Edits to an antibody Fv against peptidyl-tRNA hydrolase

The target was peptidyl-tRNA hydrolase from Aeropyrum pernix: MTGEGYKQAIVVRRDLGMGRGKAAAQAAHASCEAVFLILESGRPEWRRWLEMWRLQGQAKVVLRVESLAELQEVYSKAVEEGLPASFVRDAGKTQLEPGTPTAAAVGPAPSRLVDRITGGLKLF

The starting Fv, numbered sequentially along each chain, was: VH: QVQLVQSGAEVKKPGASVKVSCKAFGYTFTDYDIHWVRQAPGQGLEWVGWINPDSGDTNYAQKFQGRVTMTRDTSISTAYMELSRLRSDDTAVYYCARAKPGARIFDIWGQGTMVTVSS VL: DIQMTQSPSSVSASVGDRVTIACRASESIRLRLNWYQQRPGKAPQLLIYAAMNLKSGVPSRFSGSGSGTDFTLTINSLQPEDFATYYCQQNLREPLTFGGGTKLEIK

Folding the sequences together gives this model.
Amino acid sequence: MTGEGYKQAIVVRRDLGMGRGKAAAQAAHASCEAVFLILESGRPEWRRWLEMWRLQGQAKVVLRVESLAELQEVYSKAVEEGLPASFVRDAGKTQLEPGTPTAAAVGPAPSRLVDRITGGLKLF
Amino acid sequence: QVQLVQSGAEVKKPGASVKVSCKAFGYTFTDYDIHWVRQAPGQGLEWVGWINPDSGDTNYAQKFQGRVTMTRDTSISTAYMELSRLRSDDTAVYYCARAKPGARIFDIWGQGTMVTVSS
Amino acid sequence: DIQMTQSPSSVSASVGDRVTIACRASESIRLRLNWYQQRPGKAPQLLIYAAMNLKSGVPSRFSGSGSGTDFTLTINSLQPEDFATYYCQQNLREPLTFGGGTKLEIK
Repeated sequence: MTGEGYKQAIVVRRDLGMGRGKAAAQAAHASCEAVFLILESGRPEWRRWLEMWRLQGQAKVVLRVESLAELQEVYSKAVEEGLPASFVRDAGKTQLEPGTPTAAAVGPAPSRLVDRITGGLKLF
Repeated sequence: QVQLVQSGAEVKKPGASVKVSCKAFGYTFTDYDIHWVRQAPGQGLEWVGWINPDSGDTNYAQKFQGRVTMTRDTSISTAYMELSRLRSDDTAVYYCARAKPGARIFDIWGQGTMVTVSS
Repeated sequence: DIQMTQSPSSVSASVGDRVTIACRASESIRLRLNWYQQRPGKAPQLLIYAAMNLKSGVPSRFSGSGSGTDFTLTINSLQPEDFATYYCQQNLREPLTFGGGTKLEIK
């Protein structure tokens, strides 16, 4: 336990052509929703991962995918593996249609588990 | 190849206890939580609780607190659920099901164990 | 506790029909909803997890949708093997709770 690295991977759809501010907001939304999920769920293992991640400085990496299908695959793999994960949609305050899926987050969780899901993705 | 195999049907009197087993095959037993779900005849599904076979940690639905105990023996890849002070409304099929820790998605189920409680 | 309400409780349909089953949560469960199929005399089997993701090997005629409190399971072009009882289940937090079930019967 002590010495294990923890991180959160945030995955953003680059194919949507979001401006820098919008993409940053969607990444933040995904990050927060994953944390809220942990706090609401009552899973002891996730709470421990959240606490370790907080103590280690809340390391985050922002990655990209080029389609909805790729975003959905990241999310579904994370959920299937029992990792905390979020999947967020745009509220419709921009040129995107309301409800457009824009980003997902995986973790916070042990880096080795997050990397199994997102390790092949490129930086945003 | 991946499966959960449960012990056979039980007939019990009110006030007795029953212990149902669930043996895992074809996967690493300690990698998945074992959940227990019951179904009274003609009724829906009711979650009882889970055990993590690696840590031994458990959590039970409040309805069963004080009457249920979940244990495991990792050397034979087997989980157990014991329900005490049985009542007629405990008559049900009891299923074990596995889920990755944290996922709570039941991808493999045992065949079920009928427990009948009658006087 | 999060209550799950399914409707209808039963439905009669013909092979080839499209059937939609509703599941409603008493509070938001985000996307944390699973669907199970239970054939008579058998254990439940996972169909869909995280509201919309088909388990590997599940036919594409099954689909799930919804988020928050309102969810649907849709079966397109009903087949004889689809006559079963369907349960939704929330896995946001414990106690894990199931809908009351929807029994799908052949007409």

All structures and binding outcomes described here were predicted by computation, and none came from an assay.

(1) The heavy I105->V variant was predicted to lose a great deal of binding strength against the incumbent, here the starting design. In CDR-H3, heavy I105 had rested against target V79, which valine, one carbon smaller, scarcely reached. Heavy K100, heavy R104 and light Y49 also lost their packing against target E81, R43 and E80, respectively, although light M52 picked up target Q72. This wider loosening may have mattered more than the V79 contact itself. Isoleucine was retained.

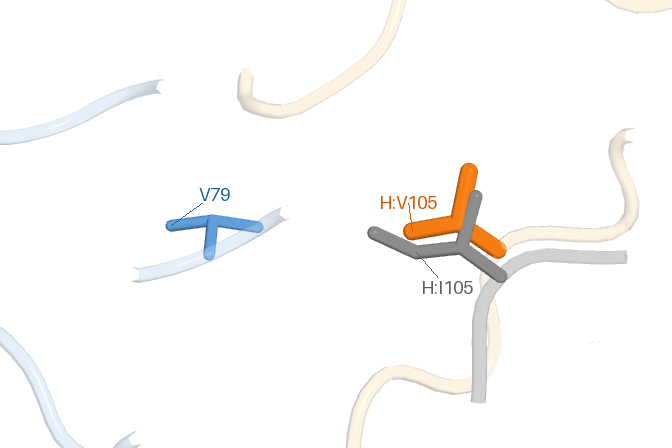
Heavy I105->V beside target V79, with the old side chain in gray, the new one in orange and the target in blue. These views use one predicted model apiece and draw its polar contacts as dashes; only those that persist from model to model count as bonds in the text.

(2) Checked in silico, light R30->K looked about even with the incumbent. This CDR-L1 arginine had formed salt bridges with target E33 and E40 and lain against target L37, all helical residues. Lysine kept both bridges but not the L37 contact. Elsewhere, gains such as a bridge from heavy R104 to target E45 came with lost packing on target S76, V79 and F87. Either long, positive side chain appeared to suit the two glutamates, and arginine stayed.

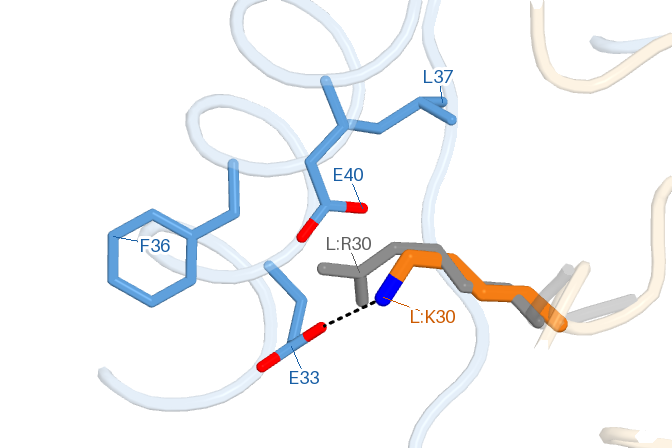
Light R30->K with target E33, F36, L37 and E40.

(3) Variant light R32->M behaved in the model as a slightly improved binder. The CDR-L1 arginine had touched target L37 and hydrogen-bonded to the backbone of target A85, but it sat near the like charge of target R43. Methionine kept only the L37 contact, which suggested that relief from repulsion outweighed the lost hydrogen bond. Light Y49 and M52 gained packing on target V79 and Y75, respectively, while heavy I105 lost its contact with V79. This design became the incumbent.

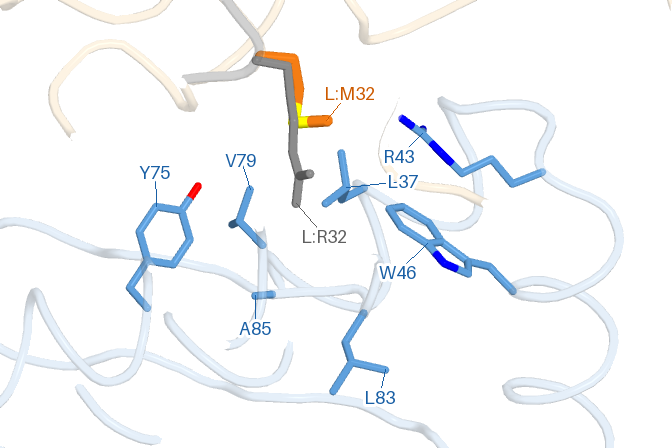
Light R32->M among target L37, R43, W46, Y75, V79 and A85.

(4) The computed reading of light M52->V was a probable loss in affinity. From CDR-L2, methionine had reached the aromatic rings of target Y75 and F87, whereas valine only grazed target Q72. Nearby light A50 also lost contact with target Y75 and V79. A short, branched side chain seemed unable to span the distance to this aromatic patch, and the edit was dropped.

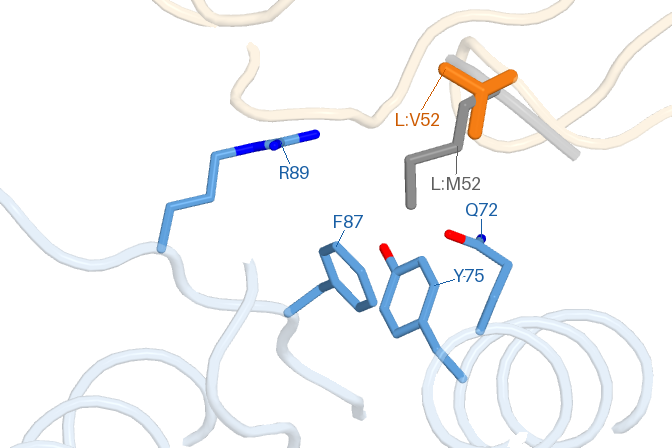
Light M52->V with target Q72, Y75, F87 and R89.

(5) With light R30->N, the modelled interaction lost strength against the incumbent. Arginine had bridged target E33 and E40 while lying against target F36 and L37. Asparagine offered just a hydrogen bond to E33, and neighbouring light L31 lost contact with target Y75. Since lysine had been tolerated, the loss of charge, reach or both was the likely cause. The incumbent was unchanged.

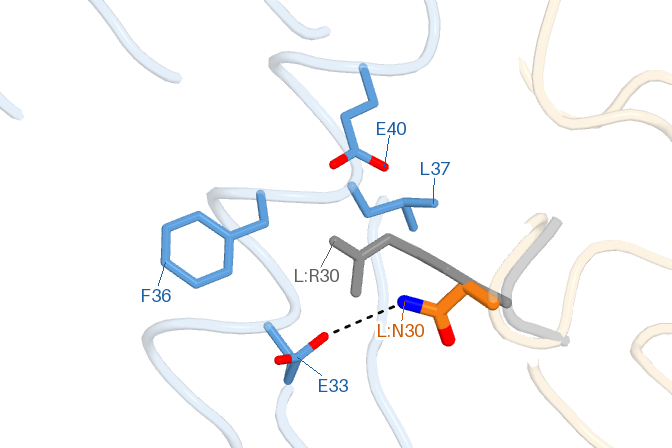
Light R30->N with target E33, F36, L37 and E40.

(6) Evaluated in silico, heavy R104->Y looked like a slight upgrade. The CDR-H3 arginine had hydrogen-bonded to the backbone of target S41, but it also lay against target R43, bringing two positive charges together. Tyrosine gave up the hydrogen bond and kept the R43 contact with a neutral ring, plausibly easing the repulsion. Heavy I105 replaced light Y49 against target V79. The edit was carried forward.

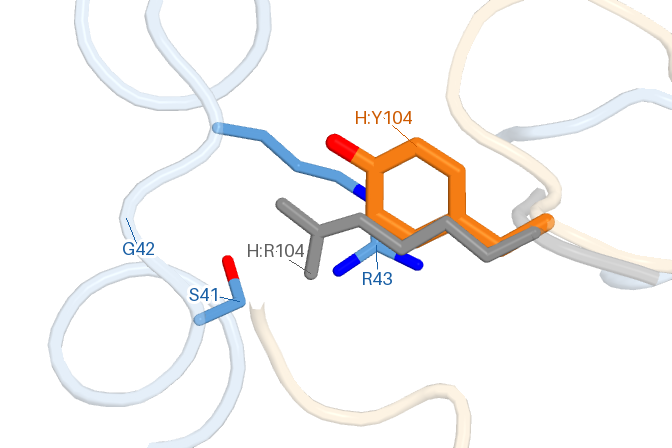
Heavy R104->Y near target S41, G42 and R43.

(7) Variant heavy Y104->E behaved as a slightly better binder in the prediction. Where tyrosine had simply rested on target R43, glutamate formed a salt bridge with it. New hydrogen bonds joined light N53 to target Q72 and light R93 to the backbone of target E40, and the target V79 contact passed back from heavy I105 to light Y49. The progression from positive to neutral to negative at heavy 104 pointed to charge complementarity with R43. This design became the incumbent.

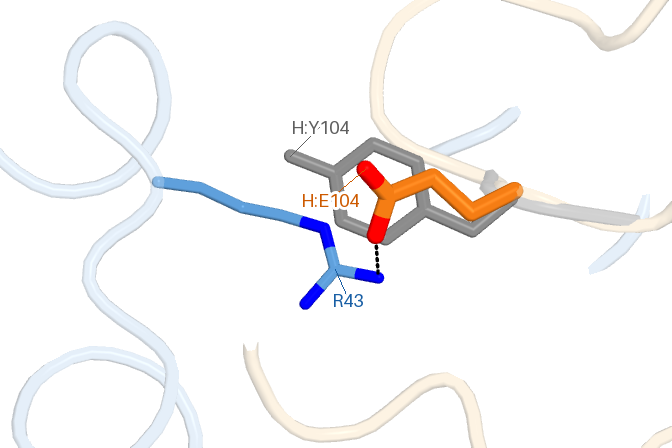
Heavy Y104->E beside target R43.

(8) For heavy K100->R, the calculation indicated probably no real difference in affinity. Lysine in this CDR-H3 position had both packed against target E81 and formed a salt bridge with it. Arginine did the same, and no other contact changed. The glutamate appeared to accept either positive partner, so lysine was kept.

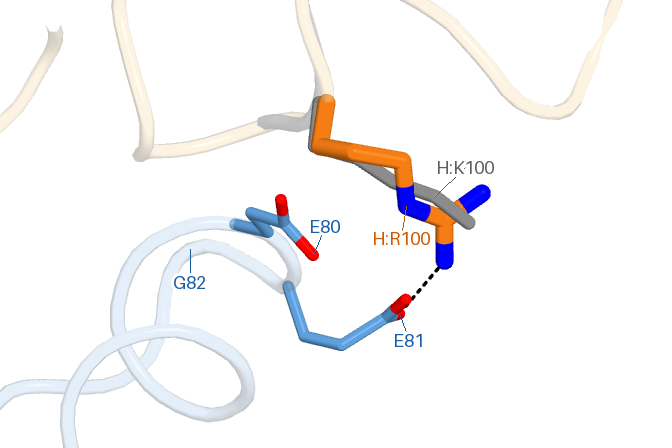
Heavy K100->R with target E80, E81 and G82.

(9) The predicted interaction of the heavy P101->D variant was weaker than that of the incumbent. Proline and aspartate alike made only glancing contact from CDR-H3 with target E81 and G82. However, adjacent heavy K100 lost its salt bridge to E81, even as heavy A103 gained a backbone hydrogen bond to target R43. The added negative charge may have disturbed the lysine-glutamate pair, or the loop may have depended on the rigidity of proline. The edit was not kept.

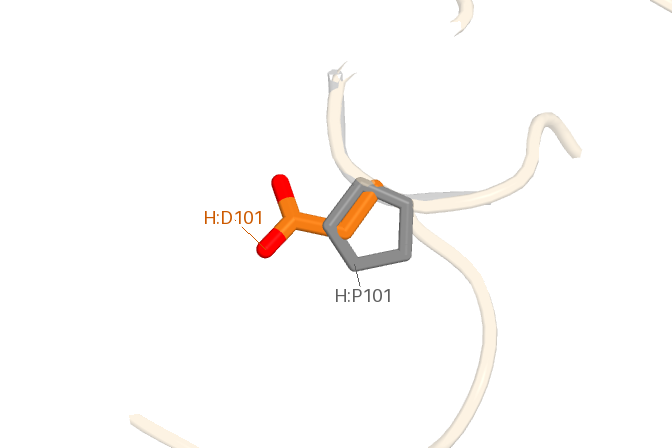
Heavy P101->D, with no target residue near enough to be drawn.

(10) Checked computationally on the incumbent that now carried heavy E104, light R30->N looked like a downgrade. The arginine's salt bridges to target E33 and E40 and its contact with target L37 gave way to a hydrogen bond to E40. Light A50 lost target Y75, and light N53 lost its hydrogen bond to target Q72. Asparagine had switched glutamates since design 5, but a neutral amide again seemed a poor substitute for a charge shared between them. Arginine remained.

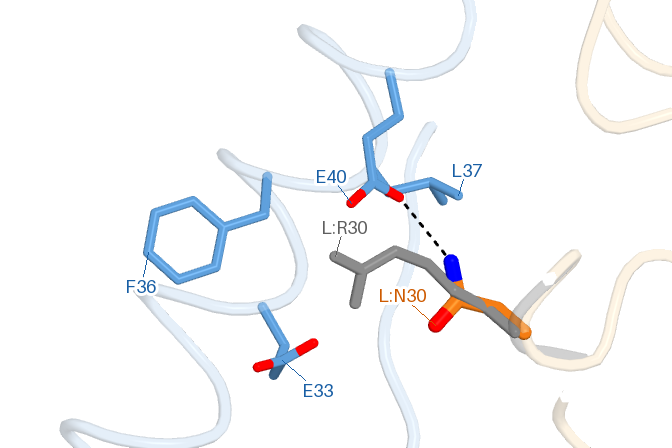
Light R30->N beside target E33, F36, L37 and E40.

(11) Variant light N91->Q behaved as a compromised binder in the model. Both residues made a backbone hydrogen bond from CDR-L3 to target R43, so the direct contact did not explain the result. Packing was lost between heavy K100 and target E81 and between light A50 and target Y75, possibly because the longer side chain shifted the surrounding loops. Asparagine was retained.

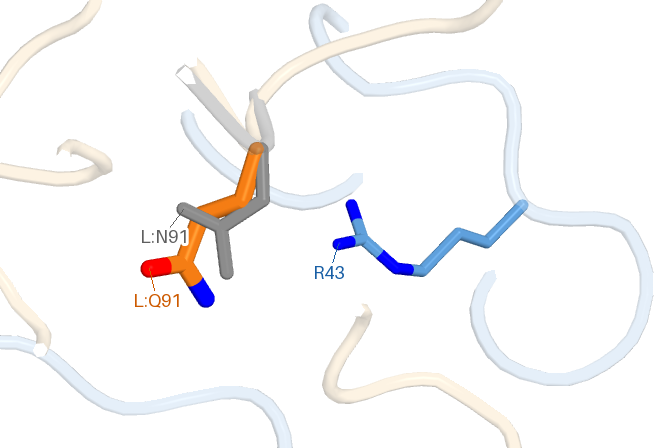
Light N91->Q beside target R43.

(12) The prediction for light L31->I was a probable large loss in affinity. Leucine in CDR-L1 had contacted both target Y75 and F87, while isoleucine reached only Y75. Light A50 and M52 both lost their own contacts with Y75. Because the two side chains are isomers, shape was the likely cause: branching closer to the backbone may have unsettled the whole cluster around the aromatic pair. The incumbent stood.

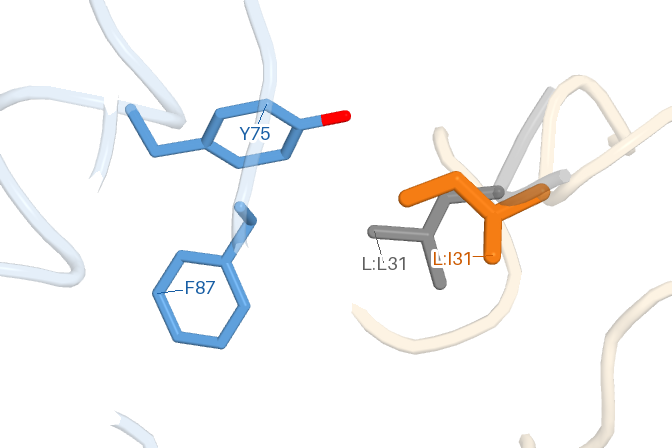
Light L31->I with target Y75 and F87.

(13) The modelled interaction of the light M52->F variant gained slightly in strength over the incumbent. Phenylalanine preserved the methionine's contacts with target Y75 and F87 and added target Q72, with no contact gained or lost elsewhere in this comparison. Together with the valine result, this suggested that the CDR-L2 position favored a hydrophobic side chain large enough to cover the aromatic patch. The edit was adopted.

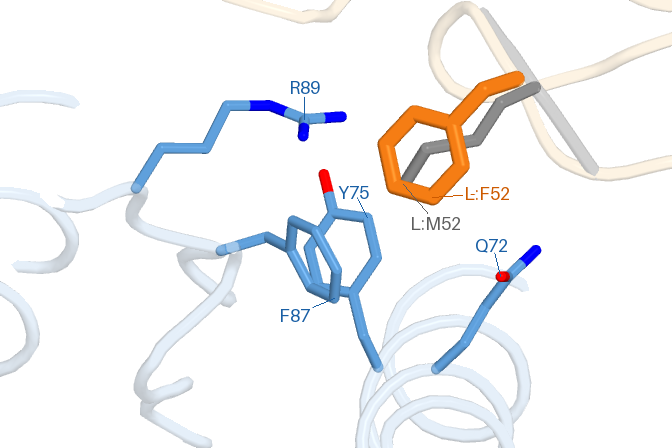
Light M52->F with target Q72, Y75, F87 and R89.

(14) Examined in silico alongside light F52, light R30->N looked like a slight downgrade. Asparagine kept the contact with target L37 but lost target F36 and the salt bridges to target E33 and E40. The direction matched designs 5 and 10, again consistent with a need for a long, positive side chain, although the contacts did not clearly explain the milder penalty. The edit was discarded.

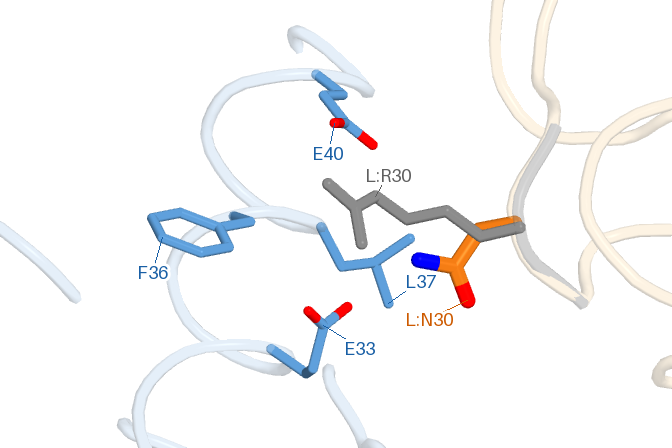
Light R30->N among target E33, F36, L37 and E40.

The best design overall was design 13, which carried light R32->M, light M52->F and heavy R104->E, the last reached by way of tyrosine. Each accepted step was slight, but the result was predicted to bind far better than the starting Fv. Its sequence was: VH: QVQLVQSGAEVKKPGASVKVSCKAFGYTFTDYDIHWVRQAPGQGLEWVGWINPDSGDTNYAQKFQGRVTMTRDTSISTAYMELSRLRSDDTAVYYCARAKPGAEIFDIWGQGTMVTVSS VL: DIQMTQSPSSVSASVGDRVTIACRASESIRLMLNWYQQRPGKAPQLLIYAAFNLKSGVPSRFSGSGSGTDFTLTINSLQPEDFATYYCQQNLREPLTFGGGTKLEIK

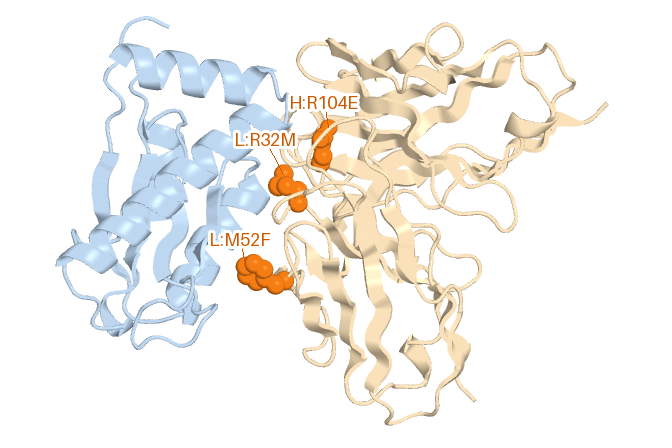
The final complex, with the target in pale blue, the Fv in pale orange and the side chains that differ from the start as orange spheres.

Taken together, the predictions favored a binder that matched the target's local charges. Target E33 and E40 called for arginine or lysine at light 30, and target E81 accepted either at heavy 100. Target R43 was best served by glutamate at heavy 104 and neutral methionine at light 32, and it also made hydrogen bonds with the backbone of heavy G102, light N91 and light L92. On the hydrophobic surface of target Y75, V79 and F87, the predictions favored leucine at light 31 and a large side chain, preferably phenylalanine, at light 52, with light Y49 and A50 completing the packing.

The predictions disfavored positive charge near target R43, asparagine at light 30, valine at light 52 and aspartate in place of heavy P101. They also argued against assuming that conservative edits were safe: light N91->Q lowered predicted binding, and heavy I105->V and light L31->I produced the largest computed losses.